Interviewer: What surface does the binder cover on this target, a DUF2794 domain-containing protein from Alphaproteobacteria?

Designer: A largely greasy helical face, edged with charged residues, and the strands beside it. All structures and outcomes here are computed, and none is measured in an assay.

Interviewer: The target sequence is: MAENTHRITPPEPRIAFHKTELQPILDVYGRLVMAGKARDYAIGMHKDVAIFAIFRRHAENPTWRIEKQPHLANMQGQYVVYGQAGQVLRRGRELAQVLRVFDRSRFRVIE

The starting minibinder, 64 residues long, is: MSRAERLFKKYYEKYKDKLESLKESNLEKLYFIFLNMFEQYGGDEEEFEKETEEFFELFFFAFQ

This is the structural model for those sequences.
């Protein structure tokens, strides 16, 4: 079969977390595991989104989804955490700030 | 020494160079997540090894 370069469509790019994004995500996951609030995870790379899903129980819907949505980077922010009902818990442009939704609030003054 | 610790030692030998390059806090994090995976282990050793290796590779990608 003969091929030339203008007939070959490159694969569609998939959105993935960068290693510098995975570091704080895995820090959160580890803390949730240590606290008994997470038992499993799943990671997805799709055309429009990267997803880190966190499960409290195996074989259930995720308890949290951490997503990167690049199409919103210059709007409401590309990082979001969804709760179990699919509600937005926090969205923003800085992943570290969005992940603060997982901080315990016992000593915290919430801003 | 617990069974989980003995089994982790097996993985330590397999991934020695990568594990020794980790900061102590990251090694502790990996170990604790390993313990969680071990607690859920249902007796299918092949499946457990696959899941553990997948997580270790993700972890090394993030922290090396």
């Amino acid at each position: 079969m003969a091929e030339n370069t203008h007939r070959i469509t490159p694969p569609e790019p998939r959105i993935a977390f960068h290693k510098t994004e995975l570091q704080p995500i895995l820090d959160v996951y580890g803390r949730l595991v240590m606290a008994g609030k997470a038992r499993d995870y799943a990671i997805g790379m799709h055309k429009d989104v990267a997803i880190f899903a966190i499960f409290r129980r195996h074989a259930e819907n995720p308890t949290w989804r951490i997503e990167k949505q690049p199409h919103l980077a210059n709007m409401q922010g590309q990082y979001v955490v969804y709760g179990q009902a699919g509600q937005v818990l926090r969205r923003g442009r800085e992943l570290a700030q969005v992940l603060r939704v997982f901080d315990r609030s016992r000593f915290r003054v919430i801003e | 020494m617990s069974r989980a610790e003995r089994l982790f030692k097996k993985y330590y030998e397999k991934y020695k160079d990568k594990l020794e390059s980790l900061k102590e806090s990251n090694l502790e994090k990996l170990y604790f997540i390993f313990l969680n995976m071990f607690e859920q282990y249902g007796g299918d050793e092949e499946e457990f090894e696959k899941e553990t290796e997948e997580f270790f590779e993700l972890f090394f990608f993030a922290f090396q």

How do they meet?

Designer: The binder's third helix lays F55, L58, F61, A62 and F63 around target L22 and L26. Its second helix reaches target D27, Y29, M34 and R39. Each design mutates the template, the best binder so far.

Interviewer: With K29R, I33V, F59E and F61L, would the complex be more or less stable?

Designer: Far less stable, the prediction says. In the template, K29 pairs with target D27, I33 meets target Y29 and G30, and F61 covers target K19 and L22. The mutant cannot be placed reliably. Smaller side chains and a charge near target L26 may all contribute.

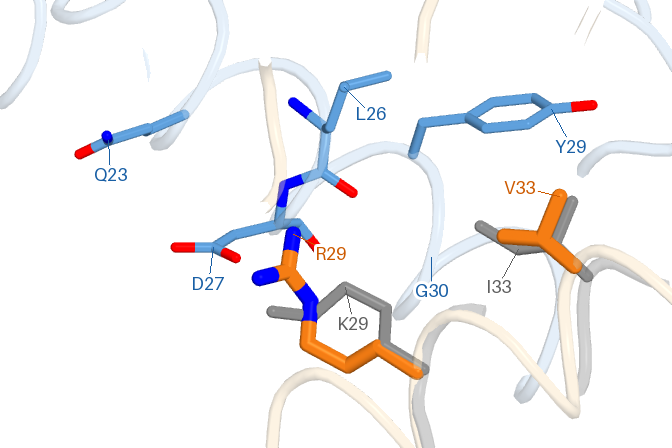
K29R and I33V overlaid on the template's pose near target D27, Y29 and G30, with old side chains gray, new ones orange and target residues blue. Each close-up shows one of several predicted models, with close polar atoms joined by dashes; the discussion ignores those that don't recur across predictions.

Interviewer: What is your verdict on Q40N and Y41H?

Designer: Favourable; predicted binding goes up, and this becomes the template. The contacts don't explain it: Q40 hydrogen-bonds to the backbone of target R39, while the shorter N40 only grazes that residue. Binder position 41 makes no lasting contact either way.

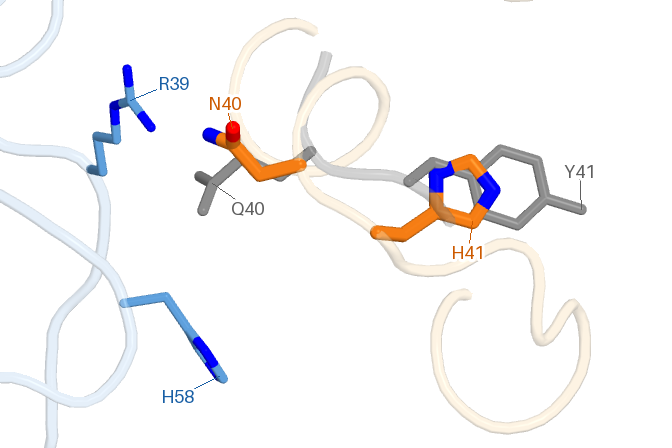
Q40N and Y41H, with target R39 and H58.

Interviewer: How would you classify K29R, F59Y and F61D?

Designer: Strongly detrimental to predicted affinity. No dependable binding position emerges. Arginine keeps the charge facing target D27, and tyrosine keeps a ring near target L26, so I suspect aspartate, which puts a charge where F61 covers greasy target L22.

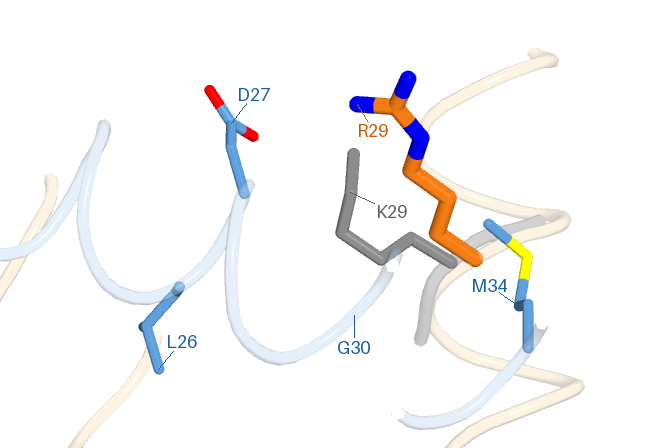
K29R overlaid on the template's pose, with target L26, D27 and G30.

Interviewer: Would N36Y, F61Y, A62G and F63H raise or lower stability?

Designer: Lower it sharply, in the model, leaving the binder's placement uncertain. Tyrosine lacks the amide that N36 offers the backbone of target R39. Glycine tends to loosen helices, and histidine is more polar than F63, which lies against target Q23 and L26.

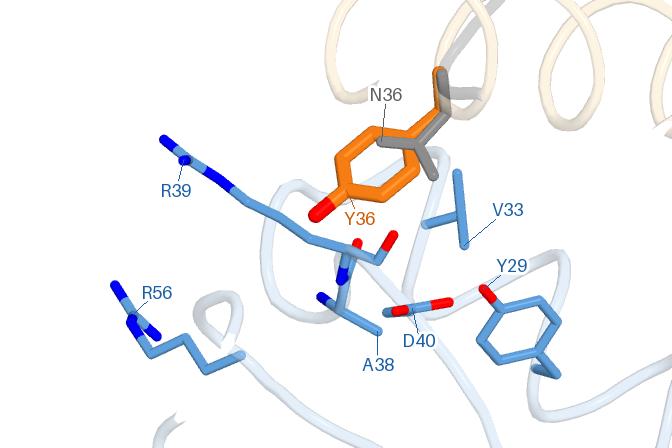
N36Y overlaid on the template's pose, with target V33, A38 and R39.

Interviewer: Your verdict on K29I, E49L and F61Y?

Designer: Very unfavourable for predicted binding. I29 loses the salt bridge to target D27, while Y61 still covers target K19 and L22. Position 49 has no regular contact before or after. The lost charge pair is the visible change, but it needn't be the cause.

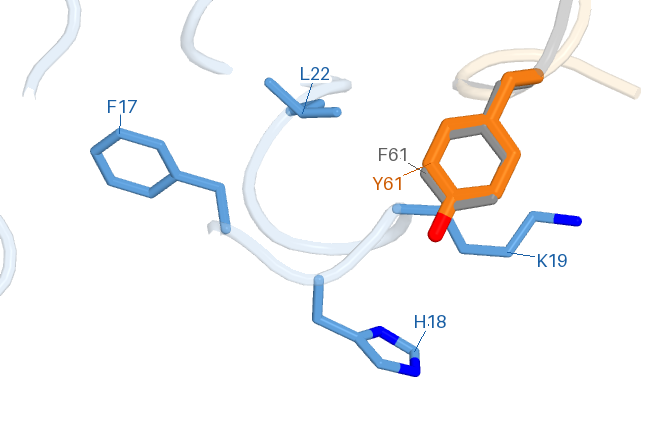
F61Y, with target F17, K19 and L22.

Interviewer: Are F32L, F61T and Q64E enhancing, neutral or detrimental?

Designer: Highly detrimental, as computed, with no trustworthy arrangement of the complex. The rings resting on target M34 and L22 both go, probably leaving less greasy surface buried. Q64 meets target K19 through a backbone hydrogen bond, which needs no added charge.

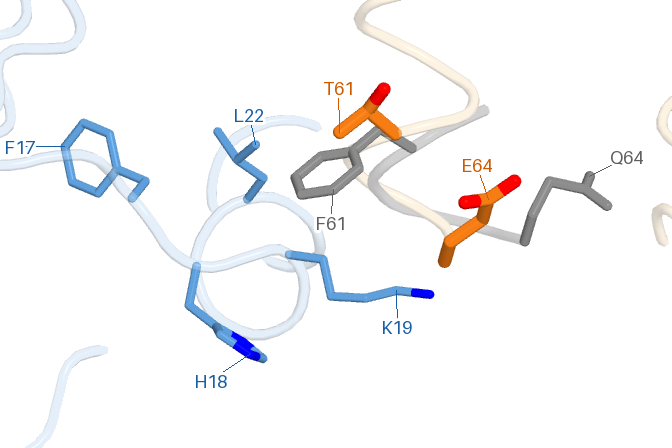
F61T and Q64E overlaid on the template's pose, with target K19 and L22.

Interviewer: What happens to stability with L58V, A62Q and Q64D?

Designer: It is predicted to plunge, and the binder finds no clear seat. L58 sits among target L22, L26, Y41 and I43, where valine may fall short. Glutamine may crowd the spot where A62 meets target L22 and Q23.

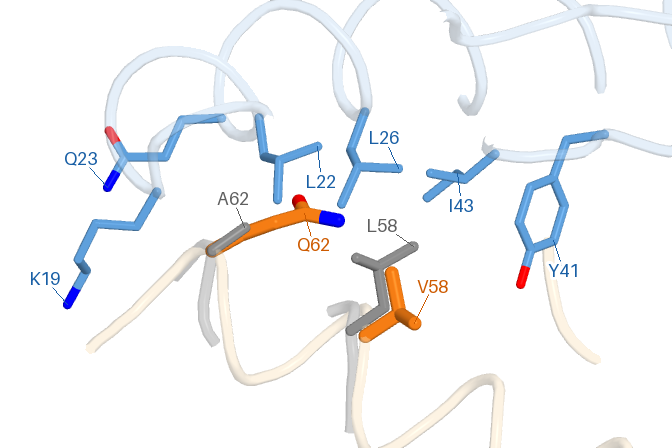
A62Q and L58V overlaid on the template's pose, with target L22, Q23 and L26.

Interviewer: How do you judge F32L, N40Q, F55L and F59H?

Designer: Unfavourable; modelled binding drops steeply, and the docking is unresolved. N40Q merely restores the starting residue. Likelier causes are the lost rings, particularly F55, which spans target L26, Y29 and Y41.

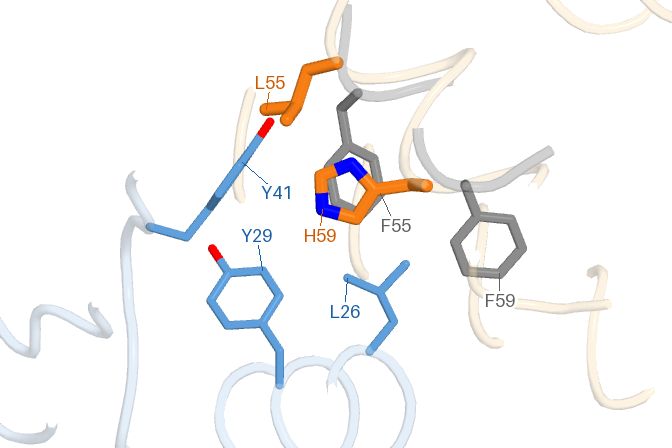
F55L and F59H overlaid on the template's pose, with target L26, Y29 and Y41.

Interviewer: What class do F32I, I33L and A62M fall into?

Designer: Severely detrimental, by prediction, with no convincing complex. All remain hydrophobic, so shape may be the trouble. The side chains facing target M34 and Y29 are reshaped, and a long methionine replaces the methyl beside target L22.

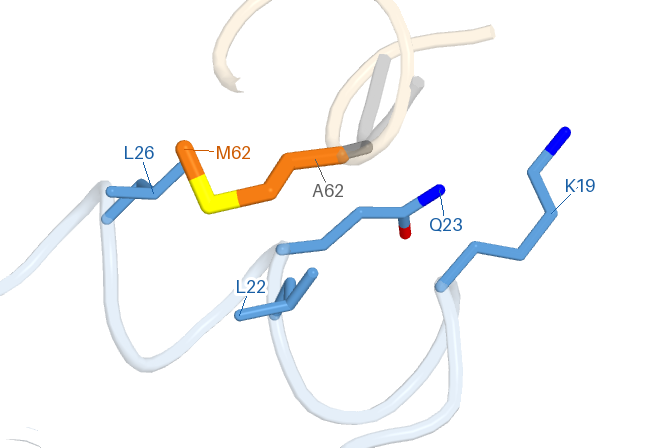
A62M overlaid on the template's pose, with target L22, Q23 and L26.

Interviewer: More stable or less with N40L, A62I and Q64F?

Designer: Much less, the model suggests, and it cannot settle on an orientation. Leucine removes a polar group near target R39, phenylalanine adds bulk by target K19, and branched isoleucine may disturb the backbone hydrogen bond from position 62 to target Q23.

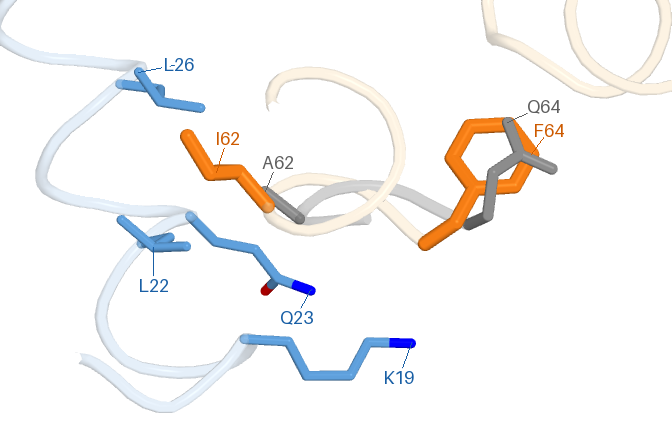
A62I and Q64F overlaid on the template's pose, with target K19, L22 and Q23.

Interviewer: And the verdict on K29T, F55Y, A62Q and F63Y?

Designer: Expected binding falls a long way, and any new contacts are too uncertain to read. Threonine cannot form a salt bridge with target D27, both rings near target L26 gain hydroxyls that are costly to bury, and position 62 grows again.

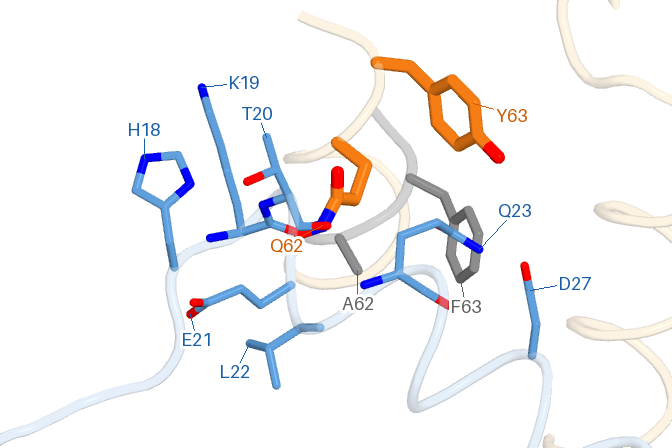
A62Q and F63Y, with target L22, Q23 and D27.

Interviewer: How do I33Y, N36Q and L58F affect affinity?

Designer: They are predicted to be very detrimental, leaving no well-defined fit. Each adds size: against target Y29 and G30, at the hydrogen bond to target R39, and beside target L22 and I43. Crowding is plausible, though I can't say where.

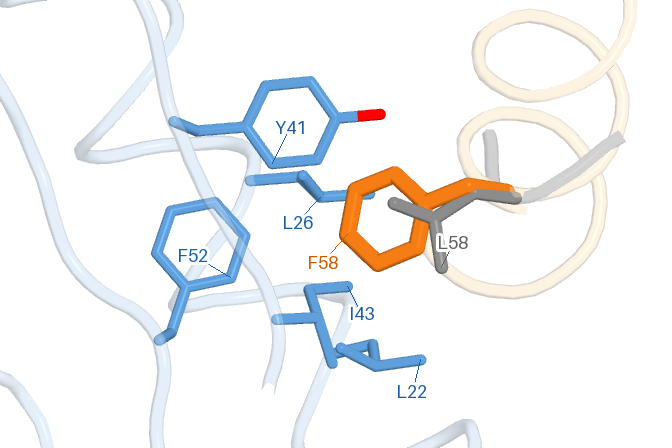
L58F overlaid on the template's pose, with target L22, L26, Y41 and I43.

Interviewer: Would E51R, E54A and F59Y make the complex more or less stable?

Designer: More stable, by prediction, so this is the new template. E51 has no lasting partner, whereas R51 forms a salt bridge with target D40. A54 stays clear, Y59 skims target L26 as F59 does, and L58 loses touch with target Y41. The bridge may help, as may shedding negative charge, but neither is isolated.

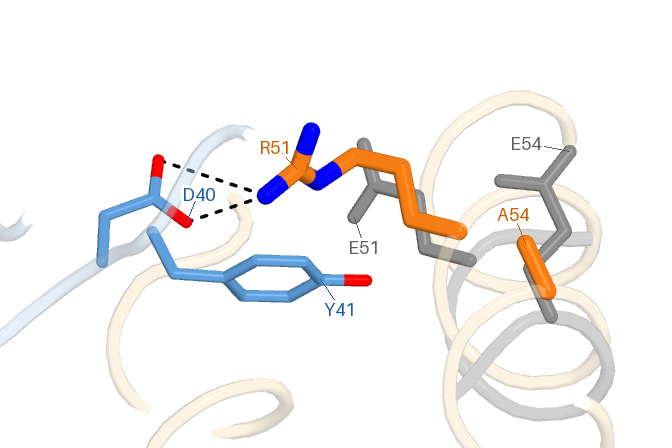
E51R and E54A, with target D40 and Y41.

Interviewer: What verdict do I33V, G43N, E57Q and Q64T get?

Designer: Favourable; computed binding rises, and all four carry forward. Binder V33 keeps target Y29 and trades target G30 for target V33. T64 makes a backbone hydrogen bond to target K19, which Q64 by now only brushes. N43 and Q57 have no regular contacts. Elsewhere, N40 bonds to the backbone of target R39, L58 regains target Y41, and Y59 settles against target L26, suggesting a snugger fit overall.

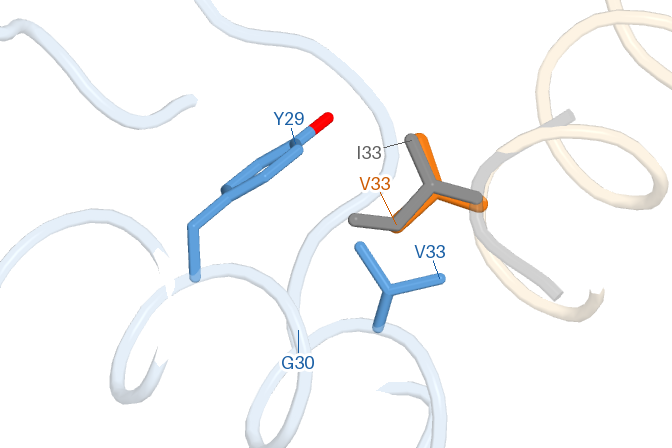
I33V, with target Y29, G30 and V33.

Interviewer: How would you class K29I, R51E and F61Y?

Designer: Neutral for predicted affinity, so the template stays. The salt bridges to target D27 and D40 both go, and E51 sits near the like charge of the latter. Y61 still covers target K19 and L22. Those charge pairs seem dispensable here, perhaps because water competes for them.

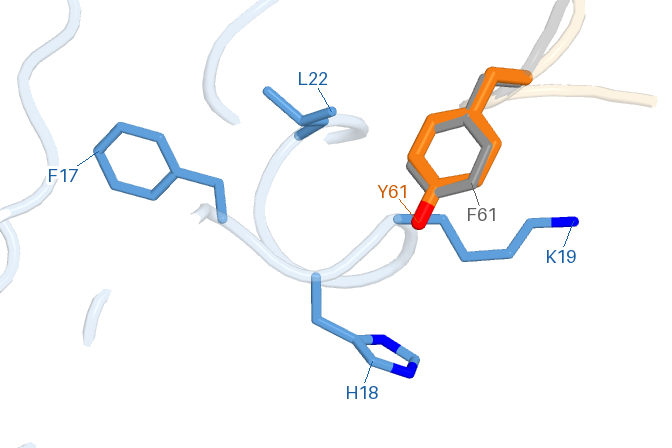
F61Y, with target F17, K19 and L22.

Interviewer: What would N40E, R51L and A62R do to stability?

Designer: Reduce it greatly, in the prediction, with no credible placement left. N40's hydrogen bonds to target R39 are at risk, and leucine cannot pair with target D40. Since the previous design tolerates losing that pair, I lean toward position 40 or the bulky arginine beside target L22.

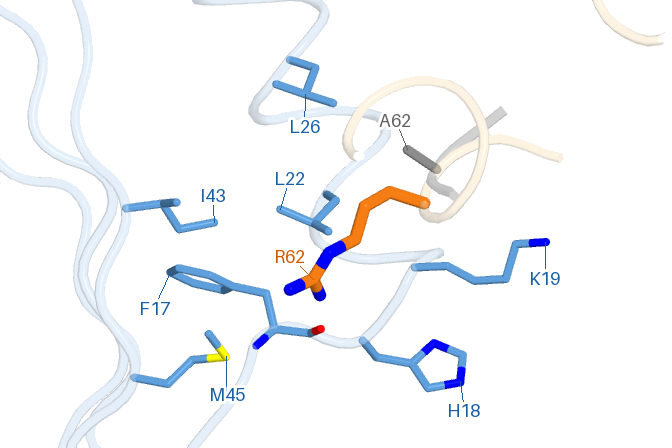
A62R overlaid on the template's pose, with target K19, L22 and L26.

Interviewer: And your verdict on K29I and F61Y?

Designer: Neutral; predicted binding is about flat, and neither is kept. I29 rests on target G30 without the salt bridge, while Y61 keeps its ring contacts and adds a hydrogen bond to the backbone of target K19. Adding R51E gives the same verdict, so R51 seems to matter little here. The earlier collapse with this pair may reflect E49L or the older template.

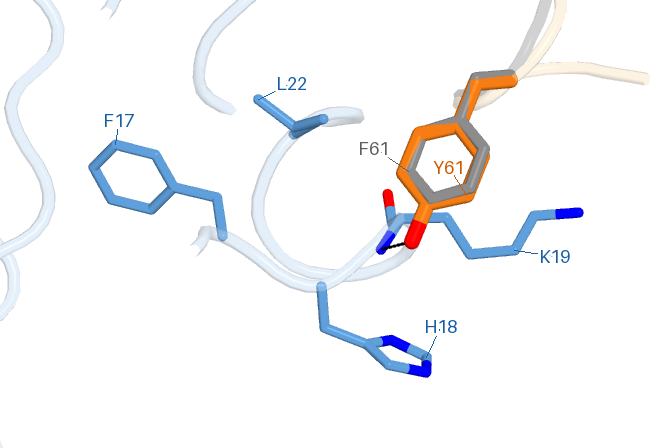
F61Y, with target F17, K19 and L22.

Interviewer: Which design comes out best?

Designer: The one carrying I33V, Q40N, Y41H, G43N, E51R, E54A, E57Q, F59Y and Q64T. It has a confidently modelled interface and is predicted to bind far better than the start.

Its sequence is: MSRAERLFKKYYEKYKDKLESLKESNLEKLYFVFLNMFENHGNDEEEFEKRTEAFFQLYFFAFT

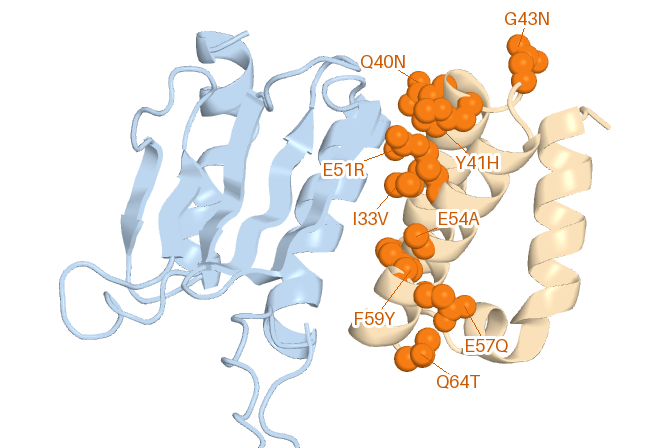
The final complex, with the target pale blue, the binder pale orange and side chains that differ from the start as orange spheres.

Interviewer: So what does this target want from a binder?

Designer: The predictions favour a closely fitted hydrophobic core: F55, L58 and F63 around target L26, an aromatic ring at 61 over target K19 and L22, and little A62 against target L22 and Q23. Alongside, they favour F32 on target M34, a compact greasy residue at 33, and asparagines at 36 and 40 bonding to the backbone of target R39. Positive charges at 29 and 51 complement target D27 and D40 but look optional.

They argue against replacing A62, resizing L58, or losing the rings at 32, 55 and 61. Those mutations always come with others, so each warning is an inference.